The surface of the target that the binder covers is mostly nonpolar: helical stretches rich in alanine and leucine, flanked by a strand and by a tail carrying positive charge. The target is a DUF721 domain-containing protein from Inhella, possibly only one domain of it. Nothing here was measured in a laboratory; the structures are computed, and each effect was called from how favorably a structure prediction model rated the interface.

Target sequence: MSGPRYLHRPLRPTVPAAVPVSQALQAHAGLVHLTQMAQAAQARLTTVKKGLPVSMHGSLVAGAVDEEGWTLLVTSAAAAAKLRQFQPQLQALLQARFGPGLLRIKRTV

Starting binder sequence: MEESEEDFEGESIDRILLRKLRRLMPKLIPRLRYLRRNGADEEEIKQIESILKKAVKRYREYASKLYQ

Structure prediction before any mutation:
Amino acid sequence: MSGPRYLHRPLRPTVPAAVPVSQALQAHAGLVHLTQMAQAAQARLTTVKKGLPVSMHGSLVAGAVDEEGWTLLVTSAAAAAKLRQFQPQLQALLQARFGPGLLRIKRTV
Amino acid sequence: MEESEEDFEGESIDRILLRKLRRLMPKLIPRLRYLRRNGADEEEIKQIESILKKAVKRYREYASKLYQ
């Protein structure tokens, strides 16, 4: 695709005003946001592990962090059932450290 | 049969991050080609290339966790 926007127009070379700068900034911000999501999920998983017996730690996988809260994944039905018994206490522990949010417990393969 | 959380199978954060990166990265590549073809400032092209390199690095990191 050719267009009139390449170098035969030497009027404003310092800032690419003819190119949407906002898309590059949005991509950078998106990448920063993904990094923050990864760190937030790990920090919450670490916190939940402190509130649980070591025997349960191997069954846990970090899930999504979003505006509603955080998802904790478990690899077995038995672990999920036990975690649901602890859900209010784990949610309170997470809320005390990270602020308002719902702890969701879901299974994974 | 279904759990009270309405999902039998949840999605790990690593899988979610890979999906978001897969949507981000394809927008960057065609945009970079368009900018090069249309004579965009080399400084902006280098900025977008740097962002793409970082995105690829993070993609590999999350993928290695998921597929190990």

The starting binder was a 68-residue protein with two helices facing the target. In its modelled complex, helix 1 supplied most of the contacts. Binder Ile13 packed against target Met37, Ala41 and Ala62, and its backbone hydrogen-bonded to the backbone of Ala62. Leu17, Lys20 and Leu21 met target Leu34, while Leu24 and Leu28 met target Ala27. From helix 2, Ile48 and Ile51 covered target Ala24, Ala27, His28 and Leu31. Near the binder's start, the backbone of Gly10 hydrogen-bonded to that of target Arg107. This design was the first parent.

Trial 1 put phenylalanine in place of Asn38, at the end of helix 1, and glutamate in place of Asp41, in the loop between the helices. Neither old residue had a lasting contact with the target. The pair was predicted to be harmless, and the parent stayed. The new residues made no lasting contact either, which probably explains why so little changed.

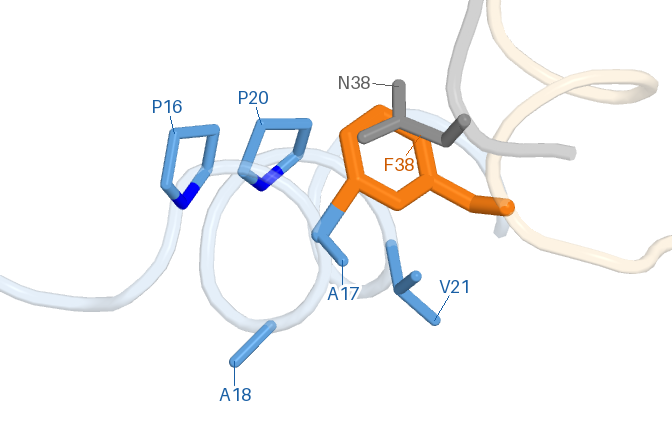
Phenylalanine in place of binder Asn38, with the old side chain gray, the new one orange and target residues Pro16, Ala17, Ala18, Pro20 and Val21 blue. These views use one predicted model apiece and draw its polar contacts as dashes; a bond that most other predictions lack is treated as absent in the text.

Trial 2 put methionine in place of Ile13, the helix 1 residue that packed on target Met37, Ala41 and Ala62. Its effect was predicted to be neutral, so the parent was kept. Met13 still touched Met37 and Ala41, reached Gly63 and Ala64, and kept the hydrogen bond to Ala62. That bond comes from the backbone, and methionine is also nonpolar, so the exchange was probably a mild one.

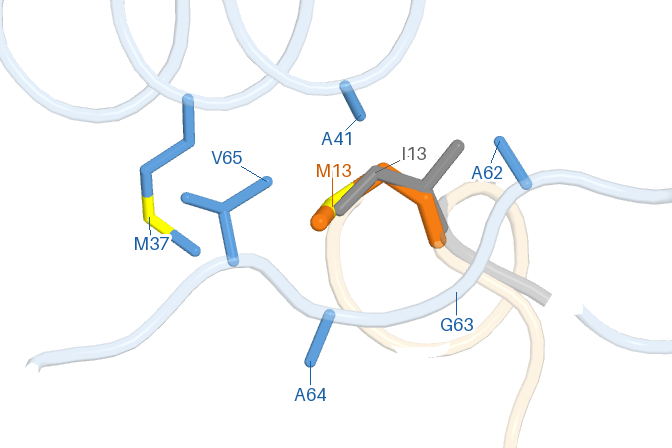
Methionine in place of binder Ile13, beside target Met37, Ala41, Ala62, Gly63, Ala64 and Val65.

Trial 3 returned to the same position with glutamate in place of Ile13, together with leucine in place of Lys27, a helix 1 residue that only brushed target Gln23. The pair was predicted to be plainly harmful and was dropped. The model no longer placed the binder reliably, leaving no new contacts to read. A negative charge among nonpolar target residues is the likelier cause, though the two changes were not separated.

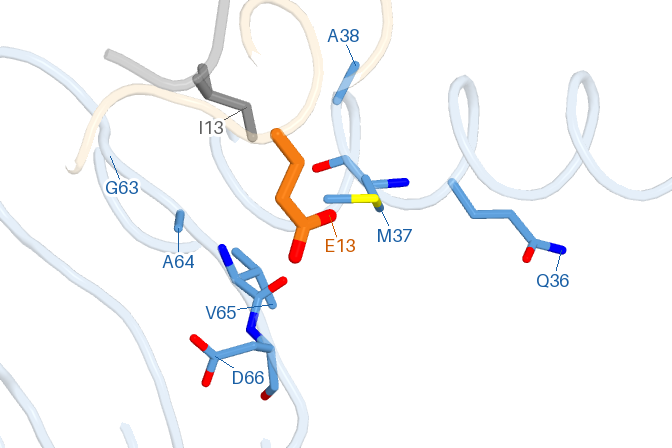
Glutamate in place of binder Ile13, beside target Gln36, Met37, Ala38, Gly63, Ala64, Val65 and Asp66.

Trial 4 put leucine in place of Arg37, late in helix 1, and glutamine in place of Ala40, in the loop. Neither had a lasting contact with the target. Together they were predicted to be harmless, and the parent was unchanged. The new residues touched nothing steadily, and binder Arg31 lost its packing on target Gln23. Both sites seem to lie outside the working interface.

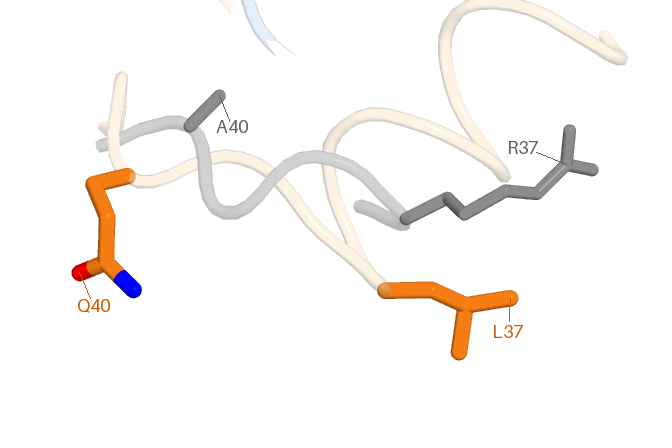
Leucine in place of binder Arg37 and glutamine in place of binder Ala40, with no target residue close enough to draw.

Trial 5 put arginine in place of Lys20, which packed on target Leu34 and Met37 from helix 1, and glutamate in place of Arg37, which had no lasting contact. No real change was predicted, and the parent stood. Arg20 kept Leu34 but not Met37, and Arg31 again lost Gln23. Arginine preserves lysine's positive charge and long reach, which may be why the swap was tolerated.

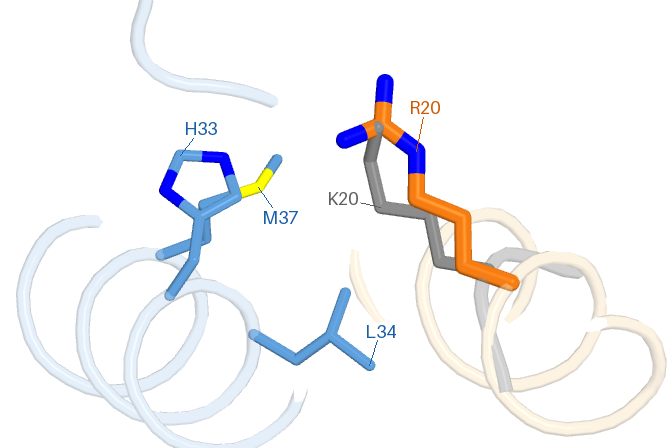
Arginine in place of binder Lys20, beside target His33, Leu34 and Met37.

Trial 6 put asparagine in place of Asp7, a loop residue lying near target Lys106 and Arg107, and valine in place of Ile51, the helix 2 residue that packed on target Ala27, His28 and Leu31. The combination was predicted to be harmless; the parent remained. The pose shifted. Val51 held His28 and Leu31, and binder Glu9 formed a salt bridge with Lys106. That new pairing of opposite charges may have offset the charge lost at position 7.

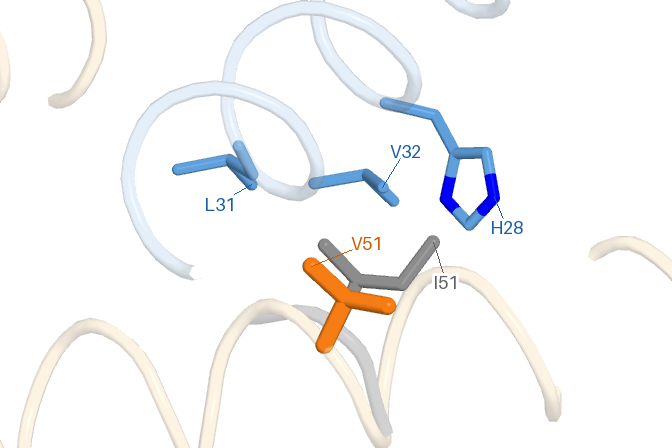
Valine in place of binder Ile51, beside target His28, Leu31 and Val32.

Trial 7 put isoleucine in place of Glu44 and leucine in place of Ile48, both in helix 2. The old residues packed on target Val21 and Ala24 respectively. This too was predicted to be harmless, and neither change was carried forward. Each new residue kept its predecessor's contact, and binder Tyr34 gained packing on target Pro20. Leucine and isoleucine are similar in size and polarity, so little difference at position 48 is unsurprising.

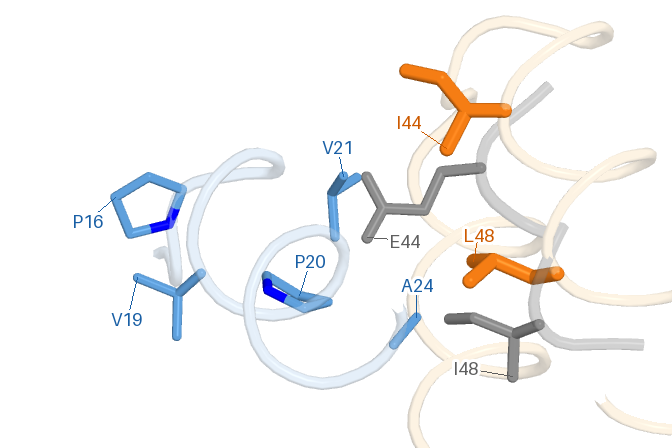
Isoleucine in place of binder Glu44 and leucine in place of binder Ile48, beside target Pro16, Val19, Pro20, Val21 and Ala24.

Trial 8 put threonine in place of Asp7, near target Lys106 and Arg107, and tyrosine in place of Ile51, which packed on target Ala27, His28 and Leu31. The prediction was again neutral, and the parent did not change. Thr7 sat loosely near Arg84 and Arg107, Tyr51 packed only on Leu31, and Arg31 lost Gln23. Position 51 apparently has room for a larger, aromatic side chain.

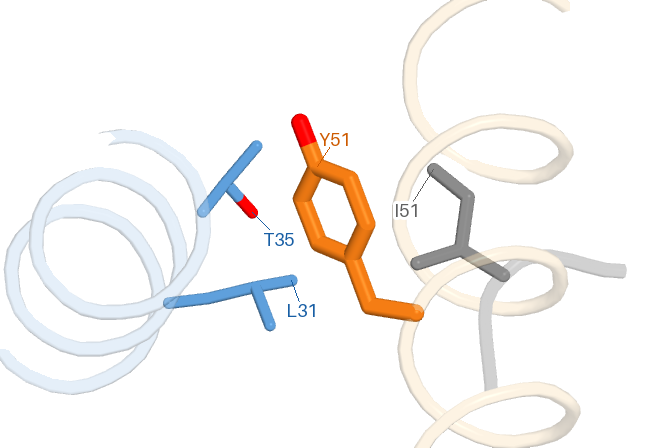
Tyrosine in place of binder Ile51, beside target Leu31 and Thr35.

Trial 9 put alanine in place of Arg15, in helix 1, which had no lasting contact with the target. This single change was predicted to be helpful, and Ala15 entered the parent. Alanine made no lasting contact either, so the contacts do not account for the gain. Removing a positive charge that had no partner on the target is one possible reason.

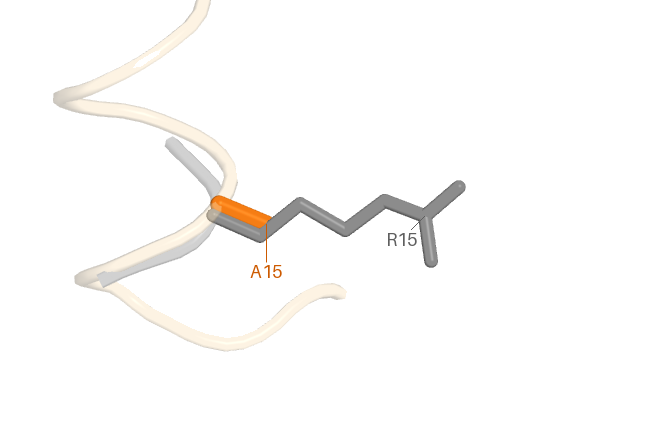
Alanine in place of binder Arg15, with no target residue close enough to draw.

Trial 10 put leucine in place of Ile16, which packed on target Ala64, and phenylalanine in place of Leu28, which packed on target Ala27. Both sit in helix 1. The pair was predicted to be severely harmful, and the parent was retained. No dependable placement survived. The added bulk of phenylalanine may have been too much beside a small alanine, but the trial cannot say which change did the damage.

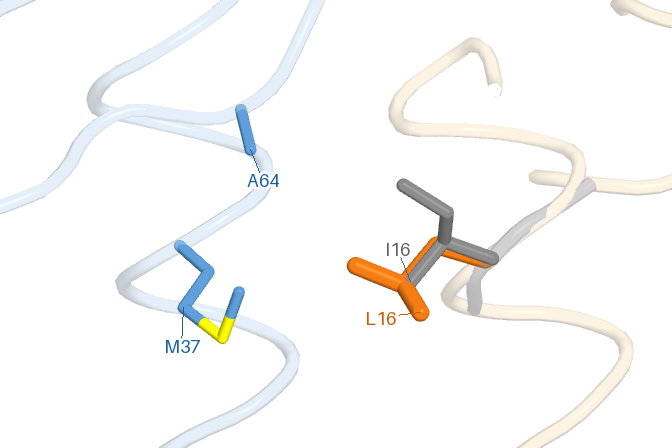
Leucine in place of binder Ile16, beside target Met37 and Ala64.

Trial 11 put phenylalanine in place of Leu21, the helix 1 residue packed on target Leu34. Alone, this change was predicted to be severely harmful, so Leu21 stayed. The model lost any reliable placement of the binder. Phenylalanine is nonpolar like leucine, which makes its larger, rigid ring the likelier problem.

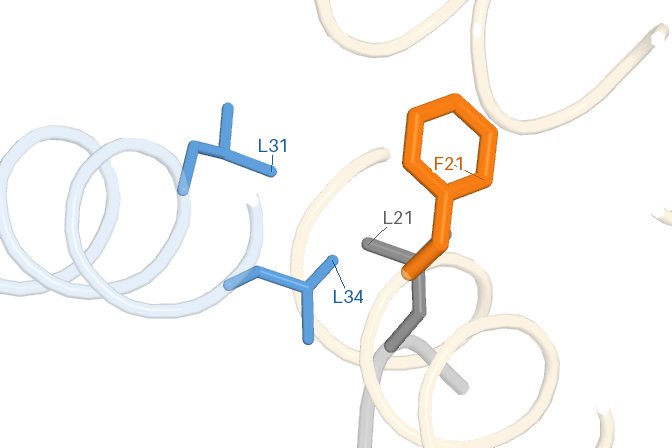
Phenylalanine in place of binder Leu21, beside target Leu31 and Leu34.

Trial 12 put phenylalanine in place of Ile13, which now packed on target Ala41 and Ala62 and kept its backbone bond to Ala62, and valine in place of Leu21, still on target Leu34. Severe harm was predicted, and both changes were discarded. Again there was no trustworthy pose. An aromatic ring may be too bulky at position 13, but the smaller valine at 21 could equally be responsible.

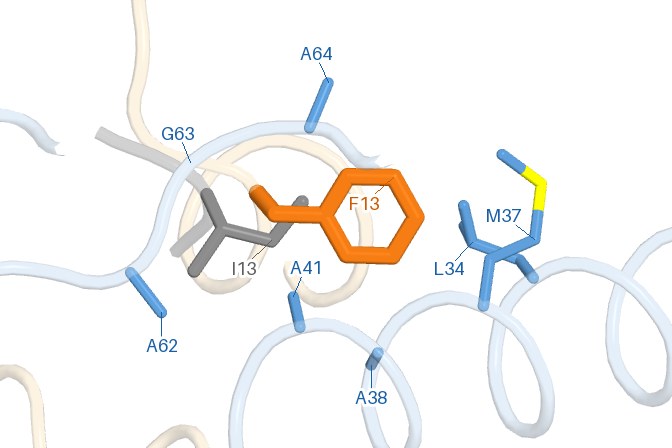
Phenylalanine in place of binder Ile13, beside target Leu34, Met37, Ala38, Ala41, Ala62, Gly63 and Ala64.

Trial 13 put arginine in place of Lys20, which packed on target Leu34 and Met37, and asparagine in place of Ile51, which in this parent packed on target Ala24, Ala27 and His28. Together they were predicted to be helpful, and both joined the parent. The pose shifted: Arg20 kept Leu34, Asn51 packed on Leu31, and binder Leu28 gained His28 while Leu21 lost Leu34. With contacts both won and lost, the cause is unclear. The arginine had been harmless in trial 5 alongside another change, which hints at the asparagine without proving it.

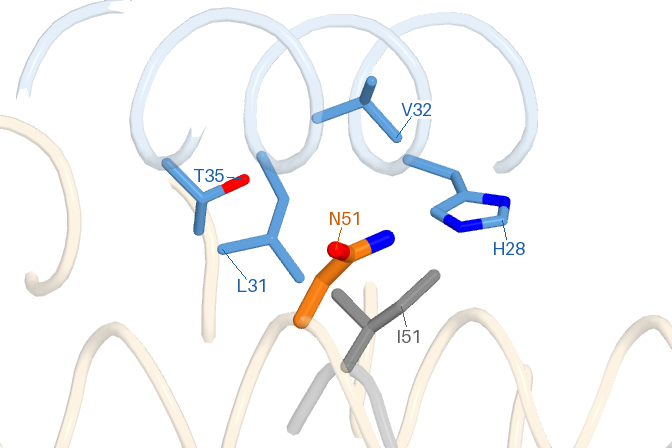
Asparagine in place of binder Ile51, beside target His28, Leu31, Val32 and Thr35.

Trial 14 put tyrosine in place of Gly10, a loop residue close to target Leu73, Lys106 and Thr108, and valine in place of Arg31, which packed on target Ala24 from helix 1. The two were predicted to be severely harmful, and the parent was left alone. Tyr10 packed on Lys106 and Val31 on Pro20 and Ala24, but binder Lys27 and Leu28 lost contacts. Exchanging the smallest residue for a bulky one may have disturbed the loop; losing the charge at 31 may also have mattered.

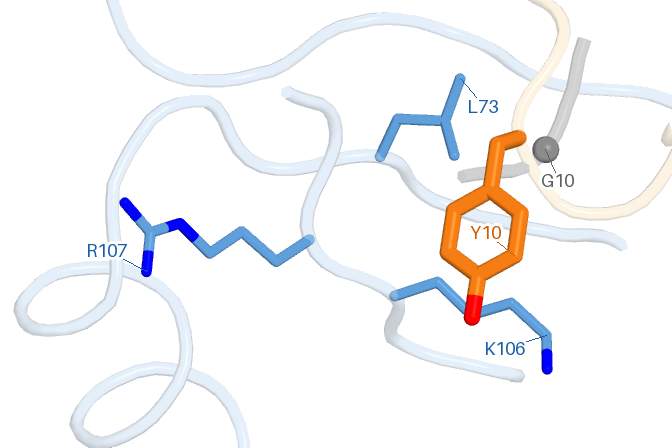
Tyrosine in place of binder Gly10, beside target Leu73, Lys106 and Arg107.

Trial 15 put tyrosine in place of Asp14, which had no lasting contact, and lysine in place of Pro26, which only grazed target Val19. Both are in helix 1. The pair was predicted to be helpful and was carried forward. Tyr14 formed a hydrogen bond to target Gln42, and the pose shifted so that Leu17 packed on Met37 and Ala38. Lys26 touched nothing steadily. The new polar contact is a plausible contributor, though the lysine was never tested apart.

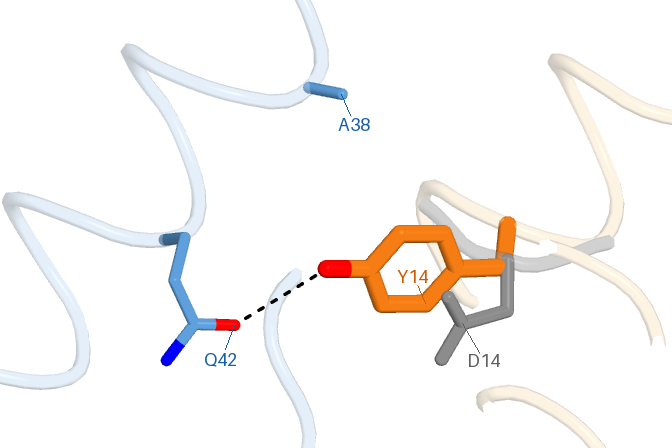
Tyrosine in place of binder Asp14, beside target Ala38 and Gln42.

Trial 16 put valine in place of both Leu17 and Asn51. Leu17 packed on target Leu34, Met37 and Ala38; Asn51 packed on Ala27 and Leu31, and its side chain hydrogen-bonded to the backbone of Ala24. The double change was predicted to be helpful, and both valines entered the parent. Val17 sat only loosely near Leu34 and Ala38, while Val51 packed on Ala27 and His28. Binder Arg58 also lost a hydrogen bond to Thr35, so the contacts do not explain the improvement.

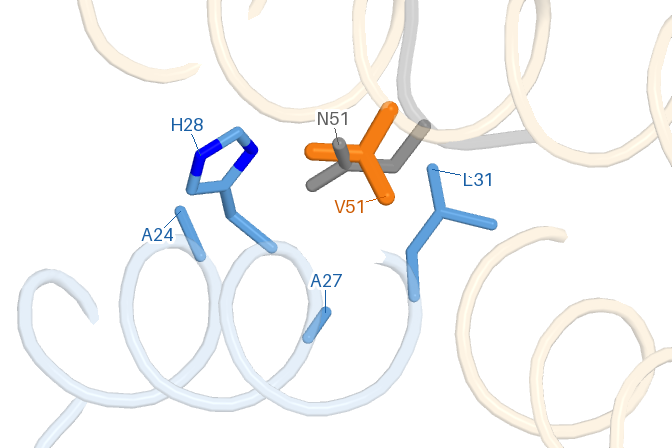
Valine in place of binder Asn51, beside target Ala24, Ala27, His28 and Leu31.

Trial 17 put serine in place of Lys27, which barely reached target Gln23, and leucine in place of Tyr62, which packed on target Ala38 from helix 2. The outcome was predicted to be severely harmful, and the parent stayed. Yet Leu62 still packed on Ala38, and Val51 gained Leu31; only the faint contact at 27 vanished. The contacts leave such a large loss unexplained.

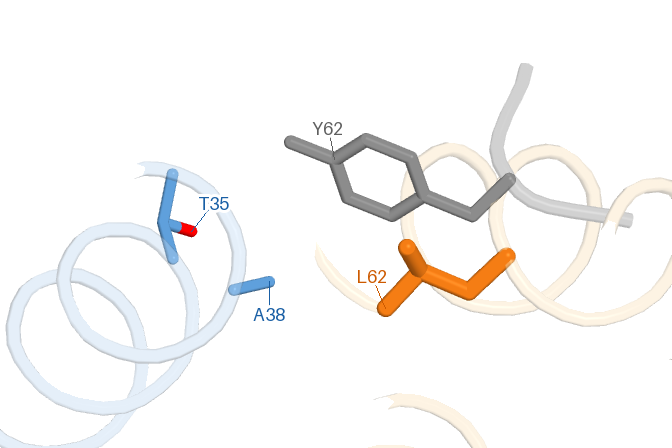
Leucine in place of binder Tyr62, beside target Thr35 and Ala38.

Trial 18 put isoleucine in place of Leu24, which packed on target Ala27 and Leu31, and lysine in place of Val56, a helix 2 residue with no lasting contact. The pair was predicted to be harmless, and the parent was not replaced. Ile24 packed on Gly30 instead, and binder Arg58 gained Leu31. Similar size and polarity at position 24 may explain the tolerance.

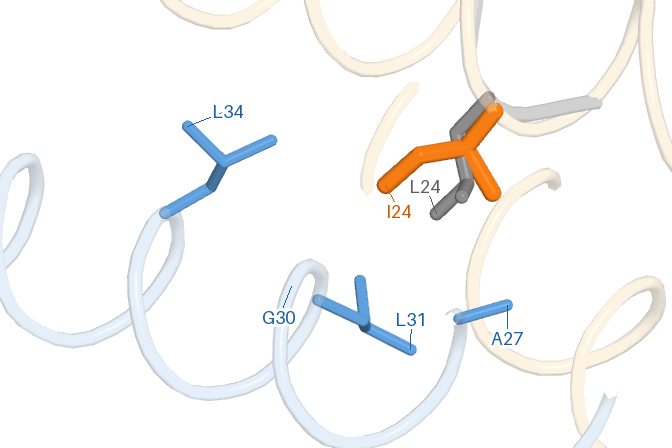
Isoleucine in place of binder Leu24, beside target Ala27, Gly30, Leu31 and Leu34.

The best design overall was therefore the parent set in trial 16, carrying Tyr14, Ala15, Val17, Arg20, Lys26 and Val51. It was predicted to be far better than the starting binder.

Final binder sequence: MEESEEDFEGESIYAIVLRRLRRLMKKLIPRLRYLRRNGADEEEIKQIESVLKKAVKRYREYASKLYQ

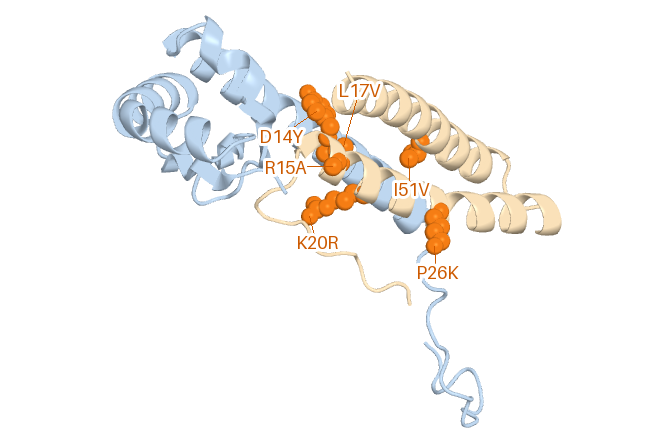
The whole final complex, with the target pale blue, the binder pale orange and the side chains that differ from the start shown as orange spheres.

Taken together, the predictions favor a binder that meets this target with a nonpolar face on helix 1. Position 13 carried much of that face: isoleucine or methionine suited it, while the trials with glutamate or phenylalanine there went badly, each alongside another change. Position 21 favored leucine, and phenylalanine is clearly to be avoided, having failed alone. Leucine at 24 and 28 covered target Ala27; isoleucine was tolerated at 24, but phenylalanine at 28 remains suspect. At position 20, a long, positively charged side chain packed on target Leu34.

Helix 2 was more forgiving at position 51, where varied side chains were accepted and valine ended up in the best design. A nonpolar residue at 48 covered target Ala24. Tyrosine at 62 is safest kept, although its replacement was not tested alone. Tyrosine at 14 offered a hydrogen bond to target Gln42, and alanine at 15 was the one helpful change shown to work by itself. Glycine at 10 and arginine at 31 are also best left in place, since changing both together was predicted to be severely harmful. The main things to avoid are charge buried against the target's alanines and leucines, and added aromatic bulk along the helix 1 face.